Client: Which surface of the target does this nanobody cover?

Consultant: A mostly helical patch, with an adjoining loop, on small ribosomal subunit protein bS16 from Enterobacterales. All structures and binding outcomes here are computed predictions, not measurements.

Client: The target sequence is: MVRIRLALYGTKKRPFYKMVVADSRFSRDGRFIEKLGHFNPVSKCQNSTLKLNLNRIEYWQGKGAQISKRSQKLIKLFNKKEDTV

The starting nanobody, numbered sequentially rather than by an antibody scheme, is: EVQLVESGGGVVQPGGSLRLSCVASRIKFEKISMAWYRQTPGNQRDWLATIFRSGSRDYADSVKGRFTVSRDNAKNTVYLQMNSLRPEDTALYYCRDLLYLYWGQGTLVTVSS

Here is the predicted structure of the unmutated complex.
């Protein structure tokens, strides 16, 4: 079973997250199948704060991948900004 | 707000068929991939089938060959044709949009003798 989730890439004081699809049996911050985007909460540039590949996210969701609650919030936020622009 | 409304659920005997509908409003439906899920009490929602905005379809192994997903973009509707129903198909059935991640309220399907 595969899951779309966030993986920590940076440090606690300067976190940088990858949104990834991974087997649910893998470690949260370990091995993954594909990178779907990134989230840098400390970025000053809004276009670089959250970047998602919506086509790949849609693909994996369409294959039945579960989505973590944090990932769902980011996907909804990203789609909200895209609709506004 | 995006709103998804499922319908077509009911009581059916094993081996029977039902067609579920999900009508979407306030979205650009033709640009959105849609999926069907089901849920039994105490369990997570299980993915069943997807119809992508391209028209491509995919199915969970548990329903492949028995269920068919389709869409009518003119009516903003996605369908789930369920054939050869079994008692284990008894569940609350949900549709979901795969872009904004809204859920419908669900429609109940009961398969019993």
């Amino acid at each position: 079973m595969v899951r779309i989730r966030l993986a920590l890439y940076g440090t606690k004081k300067r976190p940088f997250y990858k949104m990834v699809v991974a087997d649910s049996r893998f470690s949260r911050d370990g091995r993954f199948i594909e990178k779907l985007g990134h989230f840098n909460p400390v970025s000053k540039c809004q276009n670089s704060t959250l970047k998602l590949n919506l086509n790949r996210i849609e693909y994996w969701q369409g294959k039945g991948a579960q989505i973590s609650k944090r990932s769902q919030k980011l996907i909804k936020l990203f789609n909200k900004k895209e609709d506004t622009v | 707000e995006v709103q998804l409304v499922e319908s077509g659920g009911g009581v059916v005997q094993p081996g029977g068929s039902l067609r579920l509908s999900c009508v979407a409003s306030r979205i650009k439906f033709e640009k959105i991939s849609m999926a069907w899920y089901r849920q039994t009490p105490g369990n997570q929602r299980d993915w069943l089938a997807t119809i992508f905005r391209s028209g491509s379809r995919d199915y969970a192994d548990s329903v492949k060959g028995r269920f068919t997903v389709s869409r009518d973009n003119a009516k903003n509707t996605v369908y789930l044709q369920m054939n050869s129903l079994r008692p284990e198909d008894t569940a609350l059935y949900y549709c979901r949009d795969l872009l904004y991640l809204y859920w419908g309220q669900g429609t109940l399907v009961t398969v019993s003798s």

Each candidate is compared with the template, the best design so far. In the binder's CDR1, Ile32 grazes target Glu58, while Ser33 rests against it and hydrogen-bonds through both backbone and side chain. Is I32V+S33A expected to enhance or reduce affinity?

Consultant: It is expected to enhance it, and becomes the template. Val32 still grazes Glu58, Ala33 keeps the packing and backbone bond, and binder Leu99 gains contact with target Leu54. The serine hydroxyl seems dispensable, though neither substitution can be credited alone.

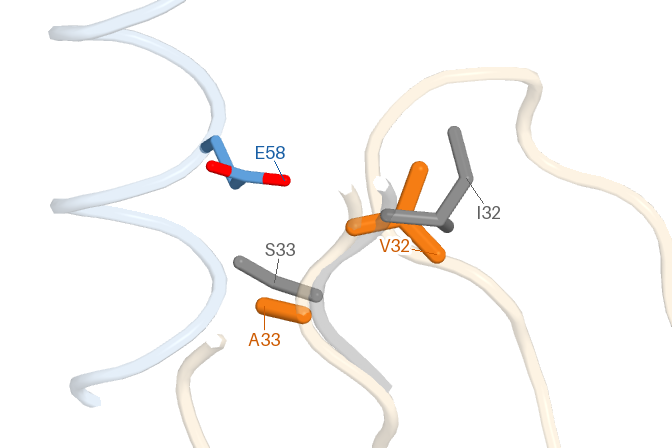
I32V+S33A beside target Glu58, with old side chains gray, new ones orange and target residues blue. These views use one predicted model apiece and draw its polar contacts as dashes; the discussion ignores those that don't recur across predictions.

Client: Binder Thr50, in CDR2, sits against target Gly62 and hydrogen-bonds to its backbone. What does T50N do to affinity?

Consultant: It sharply reduces predicted affinity. No reliable binding pose emerges. Asparagine can also hydrogen-bond, but probably lacks the geometry that brings threonine's hydroxyl to this backbone.

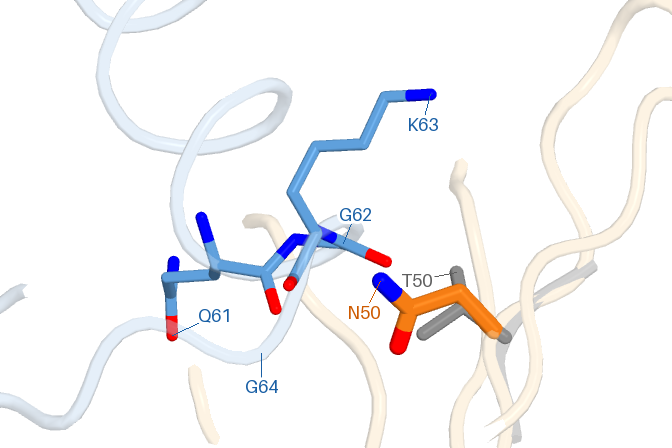
T50N overlaid on the template's pose, with target Gln61, Gly62, Lys63 and Gly64.

Client: Binder Asp58, also in CDR2, lies against target Lys63 in a salt bridge. Categorise D58S: affinity-enhancing, reducing or neutral.

Consultant: Enhancing, by prediction, so it is carried forward. Ser58 only brushes target Gly62 and Lys63, and the contacts do not explain the gain. Possibly the salt bridge fails to repay the cost of stripping water from aspartate.

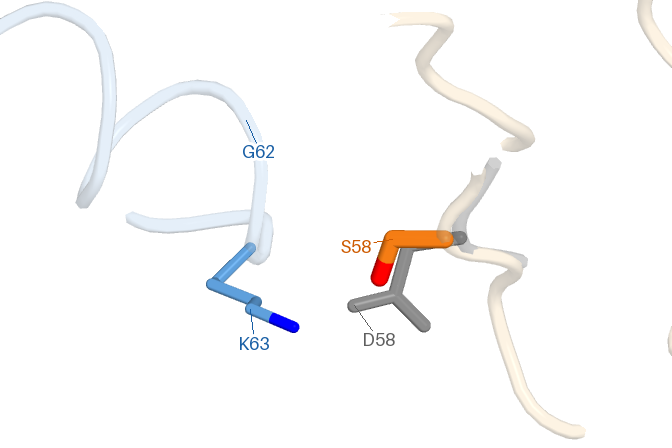
D58S with target Gly62 and Lys63.

Client: Arg53 in CDR2 hydrogen-bonds to target Asn55 and forms a salt bridge with target Glu58. Is the R53L variant going to bind worse?

Consultant: Yes, it is predicted to bind far worse. Leu53 finds no lasting contact, and binder Leu99 loses target Leu54. A shorter, nonpolar side chain presumably cannot serve these polar partners.

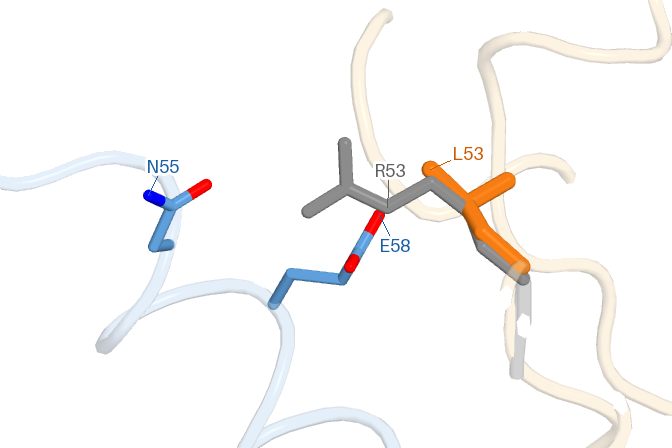
R53L with target Asn55 and Glu58.

Client: Binder Ser58 skims target Gly62 and Lys63. Leu99, in CDR3, touches target Leu54 and bonds through its backbone to target Asn79. Does S58R+L99Q strengthen or weaken the complex?

Consultant: It greatly weakens the modelled complex, leaving no trustworthy pose. Arginine might repel Lys63, or glutamine might suit Leu54 poorly, but the effects cannot be separated.

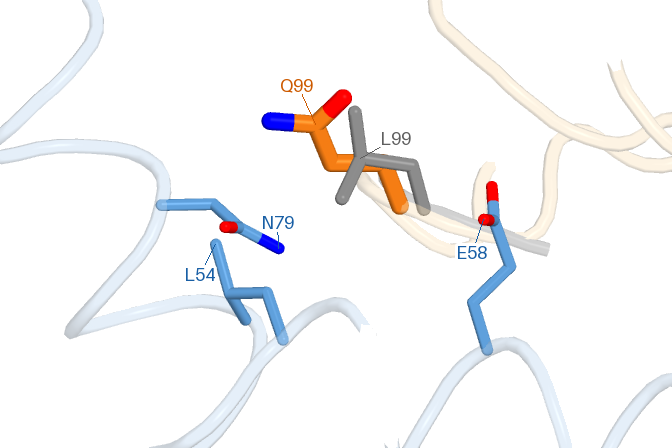
L99Q with target Leu54, Glu58 and Asn79.

Client: Leu98 in CDR3 leans on target Gln61 and hydrogen-bonds to it through the backbone. Tell me whether L98H tends to improve or spoil binding.

Consultant: It is predicted to spoil it badly. His98 keeps those contacts and binder Leu101 gains target Lys76, but the binder's framework Trp47 loses target Gly62 and its Leu99 loses target Leu54. The flat, polar ring may shift how the binder sits.

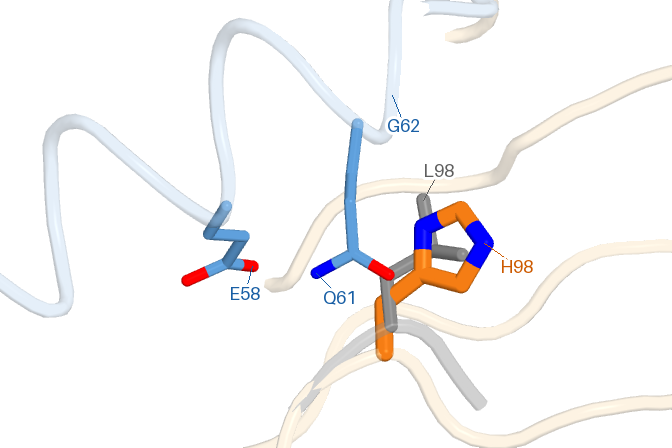
L98H with target Glu58, Gln61 and Gly62.

Client: Back to binder Leu99, which meets target Leu54 and has a backbone bond to Asn79. Is L99F expected to enhance or reduce affinity?

Consultant: It is expected to reduce it. Phe99 retains those contacts and also presses against Asn79, while binder Leu101 picks up target Lys76. The added packing does not pay, and the contacts leave the reason unclear.

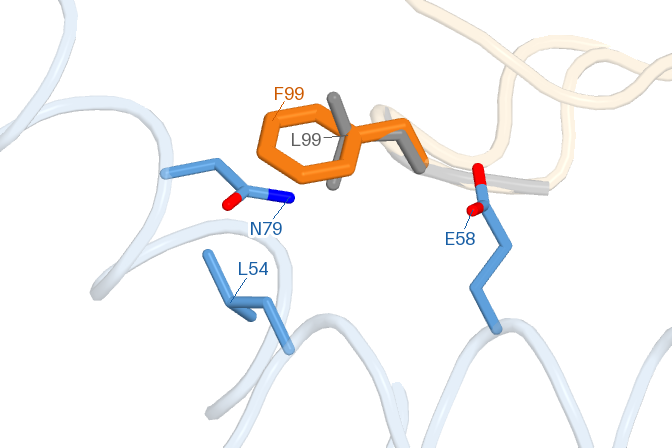
L99F with target Leu54, Glu58 and Asn79.

Client: And what does L99R, replacing that same leucine beside target Leu54 and Asn79, do to affinity?

Consultant: It raises predicted affinity and joins the template. Arg99 preserves leucine's contacts, adding a hydrogen bond to target Asn55 and a salt bridge to target Glu58. Its hydrocarbon stem probably stands in for leucine while its charged tip reaches polar partners. That apparently outweighs binder Arg96 now lying near the like-charged target Lys76.

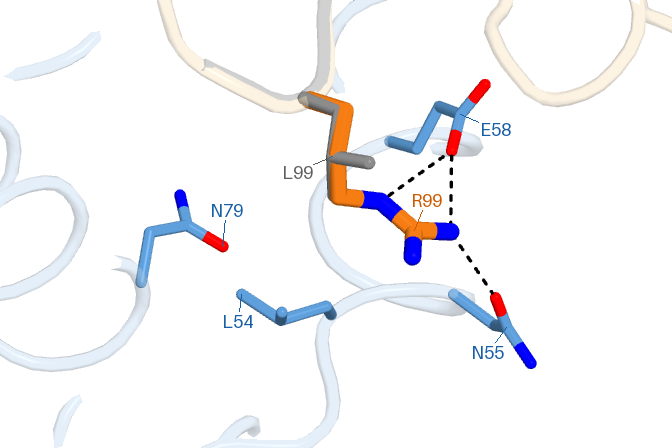
L99R with target Leu54, Asn55, Glu58 and Asn79.

Client: In this template, binder Arg53 hydrogen-bonds to target Asn55, and binder Leu98 still holds target Gln61. Categorise R53Y+L98K.

Consultant: Strongly affinity-reducing, as computed. The binder cannot be placed with confidence. Losing arginine's bond and putting a charge in leucine's place could each contribute.

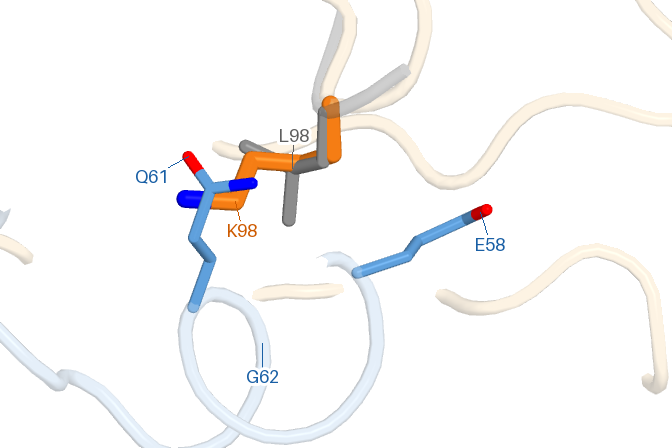
L98K overlaid on the template's pose, with target Glu58, Gln61 and Gly62.

Client: Take binder Leu98 alone, with its packing and backbone bond to target Gln61. Is the L98Q variant going to bind worse?

Consultant: Yes, worse in the prediction. Gln98 keeps those contacts and adds a bond to the backbone of Gln61, a residue binder Arg96 now bonds to as well. Arg96 also escapes target Lys76, but the template's hydrogen bond from binder Ser58 to target Lys63 goes. The new bonds may not repay moving a polar amide out of water.

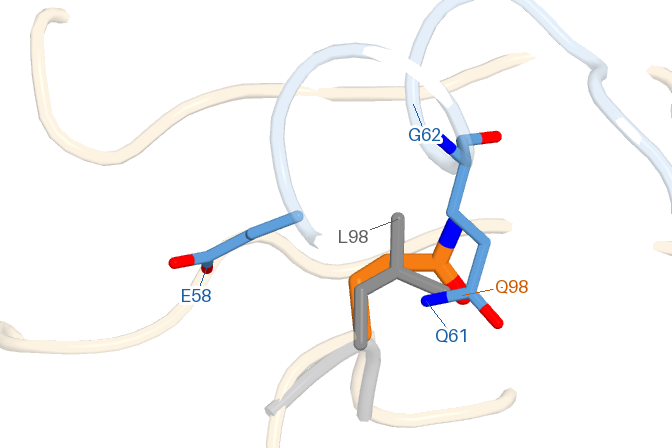
L98Q with target Glu58, Gln61 and Gly62.

Client: Binder Ala33 has packing and a backbone bond with target Glu58, and Leu101 in CDR3 rests on target Gln72 and Ile75. Does A33H+L101Y strengthen or weaken the complex?

Consultant: It is predicted to weaken it severely. Tyr101 keeps leucine's partners, reaches target Gln61, Ile67 and Lys76, and hydrogen-bonds to Gln61. However, His33 touches Glu58 without the backbone bond, and binder Arg53 and Ser58 lose their hydrogen bonds. Either larger ring might push CDR1 and CDR2 out of position.

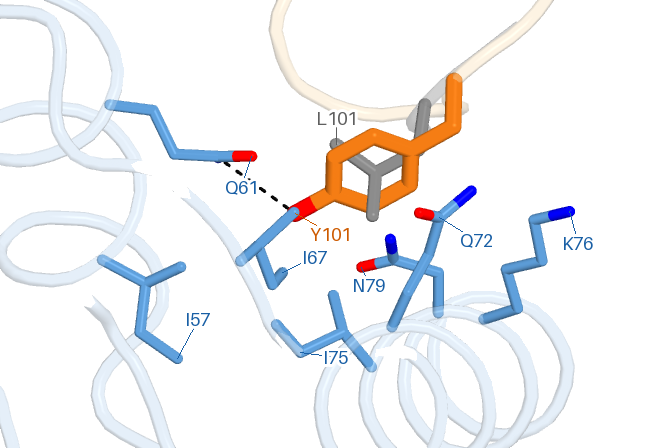
L101Y with target Gln61, Ile67, Gln72, Ile75 and Lys76.

Client: Does L98W, replacing the binder leucine against target Gln61, tend to improve or spoil binding?

Consultant: It spoils predicted binding by a wide margin. No convincing pose remains, plausibly because the indole is too bulky for leucine's space.

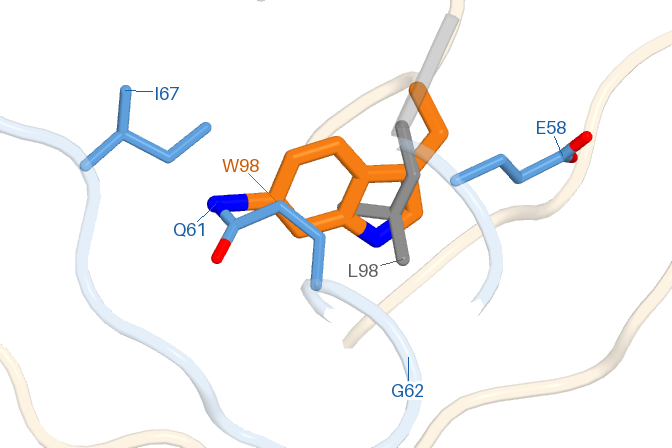
L98W with target Glu58, Gln61, Gly62 and Ile67.

Client: Binder Thr50 still touches target Gly62 and bonds to its backbone. Is T50Y expected to enhance or reduce affinity?

Consultant: It is expected to reduce it greatly. As with asparagine, the pose is uncertain. Glycine lets a partner come very close, and both replacements may be too long for that approach.

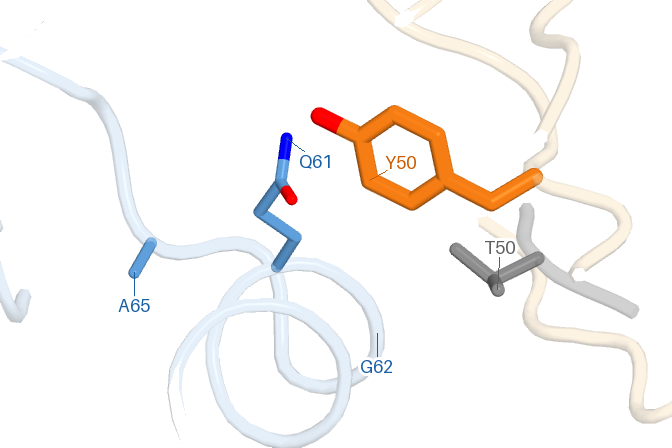
T50Y overlaid on the template's pose, with target Gln61, Gly62 and Ala65.

Client: Binder Val32 makes only glancing contact with target Glu58. What does V32K do to affinity?

Consultant: It lowers computed affinity. Lys32 still just grazes Glu58 and forms no salt bridge, while binder Arg96 no longer sits close to target Lys76. Neither explains the loss; perhaps a branched hydrophobic residue supports CDR1's shape.

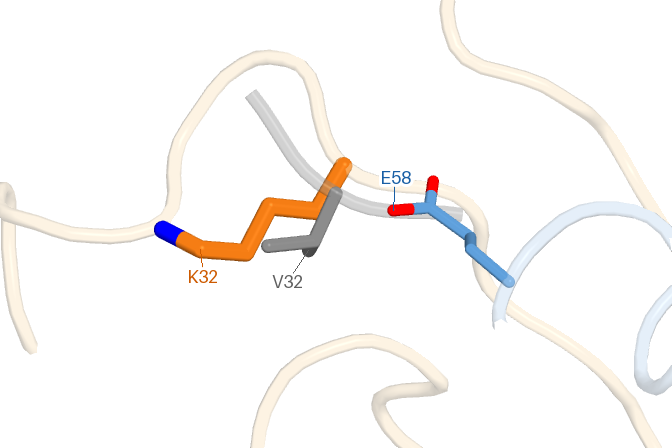
V32K with target Glu58.

Client: Phe52 in CDR2 lies across target Tyr59 and Gly62. Categorise F52E.

Consultant: Affinity-reducing, by prediction. Glu52 gives up that packing and merely brushes target Lys63. A carboxylate is probably a poor replacement for an aromatic face here, even with a lysine nearby.

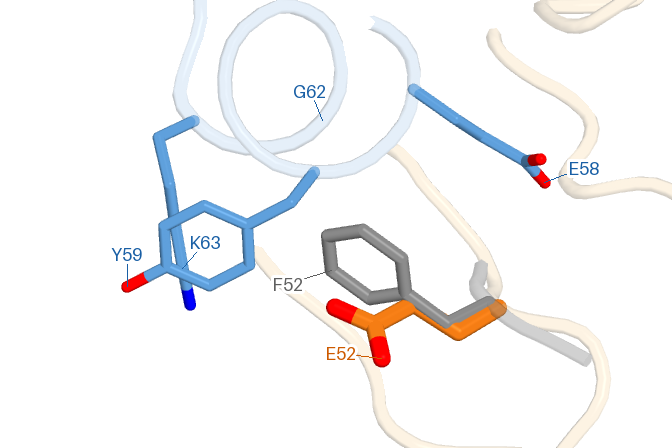
F52E with target Glu58, Tyr59, Gly62 and Lys63.

Client: Lys31 in CDR1 hardly reaches target Glu58. Is the K31N variant going to bind worse?

Consultant: No, it is predicted to bind about equally, and the template keeps lysine. Asn31 is just as peripheral, which suggests this charge contributes little.

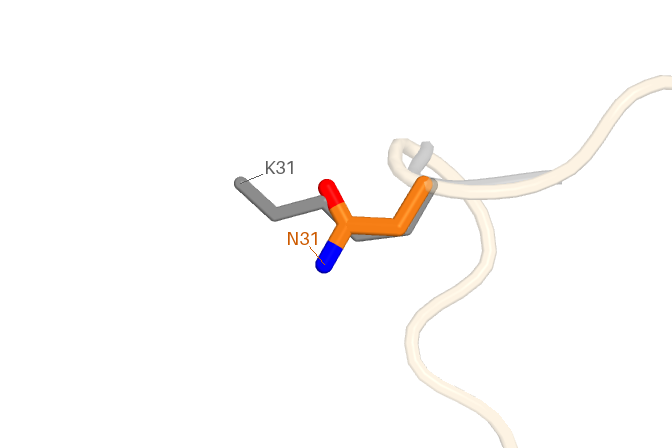
K31N, with no target residue near enough to draw.

Client: Binder Ala33 nestles against target Glu58 with a backbone bond, while binder Arg99 engages target Leu54, Asn55, Glu58 and Asn79. Does A33G+R99Y strengthen or weaken the complex?

Consultant: It weakens the modelled complex greatly. Gly33 keeps only the backbone bond. Tyr99 holds Asn79 and bonds to target Asp83, but abandons Leu54, Asn55 and Glu58. Binder Phe52 and Leu98 now touch Glu58, apparently without making up for the missing methyl group and salt bridge. Each substitution's share is unknown.

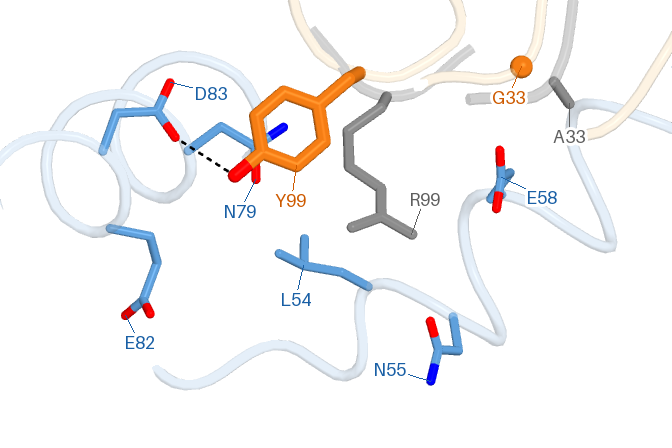
A33G+R99Y with target Leu54, Asn55, Glu58, Asn79 and Asp83.

Client: Tell me whether L98T, at the binder leucine that packs and bonds with target Gln61, tends to improve or spoil binding.

Consultant: It is expected to spoil it heavily. Thr98 keeps the Gln61 contacts and hydrogen-bonds to target Glu58. Further bonds appear elsewhere, yet binder Arg99 loses target Leu54 and binder Ser58 loses target Lys63. Given the other replacements here, leucine's size and nonpolar shape seem to matter more than extra hydrogen bonds.

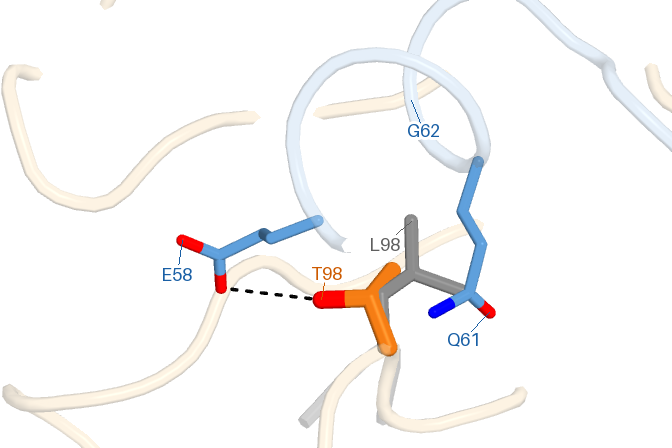
L98T with target Glu58, Gln61 and Gly62.

Client: Arg96 in CDR3 hydrogen-bonds to target Gln72, near the positive target Lys76. Binder Arg99 spans target Leu54, Asn55, Glu58 and Asn79. Is R96F+R99S expected to enhance or reduce affinity?

Consultant: It is expected to reduce it sharply. Phe96 only skims target Gln61, and Ser99 retains just the backbone bond to Asn79. Binder Tyr100 and Leu101 gain contacts, but Ala33 and Leu98 lose their backbone bonds. The arginines may help seat the loops, though this candidate isolates neither.

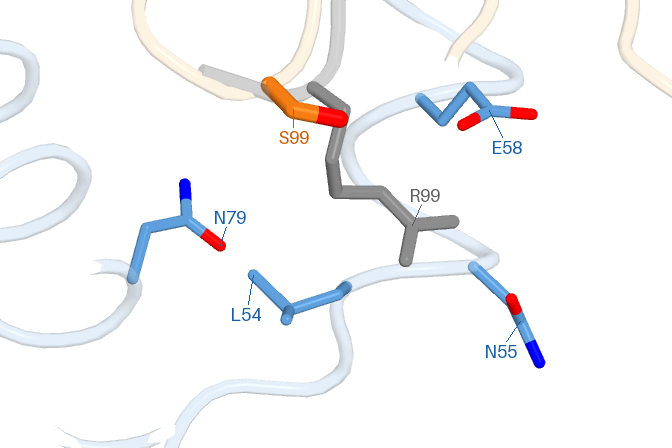
R99S with target Leu54, Asn55, Glu58 and Asn79.

Client: Which design comes out best overall?

Consultant: The one carrying I32V+S33A+D58S+L99R. It is predicted to bind far better than the start, with a confidently modelled interface.

Its sequence is: EVQLVESGGGVVQPGGSLRLSCVASRIKFEKVAMAWYRQTPGNQRDWLATIFRSGSRSYADSVKGRFTVSRDNAKNTVYLQMNSLRPEDTALYYCRDLRYLYWGQGTLVTVSS

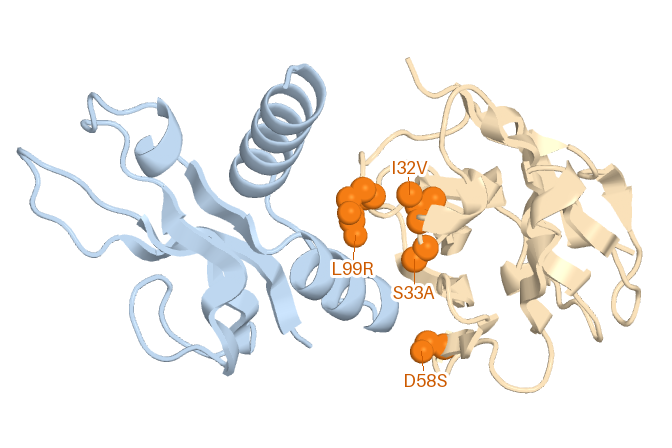
The whole final complex, with the target pale blue, the binder pale orange and side chains that differ from the start as orange spheres.

Client: What does this target want from a binder?

Consultant: The predictions favor a close fit along the target helix from Leu54 to Lys63. On the binder, that means a small Ala33 against target Glu58, a compact Thr50 bonding to the backbone of target Gly62, an aromatic Phe52 over target Tyr59, and a nonpolar Leu98 against target Gln61. They favor long, positive arginines at binder positions 53 and 99, both reaching target Asn55, with Arg99 also covering Leu54 and pairing with Glu58.

Serine is preferred to aspartate at binder position 58, and valine to lysine at 32, while 31 tolerates asparagine. Binder Trp47, Arg96, Tyr100 and Leu101 complete the interface, though no candidate changes any of them alone.

The predictions argue against longer side chains at 50, polar or bulky ones at 98, an acid at 52 and leucine at 53. They also caution against chasing added contacts, which in several candidates come with the loss of existing ones elsewhere.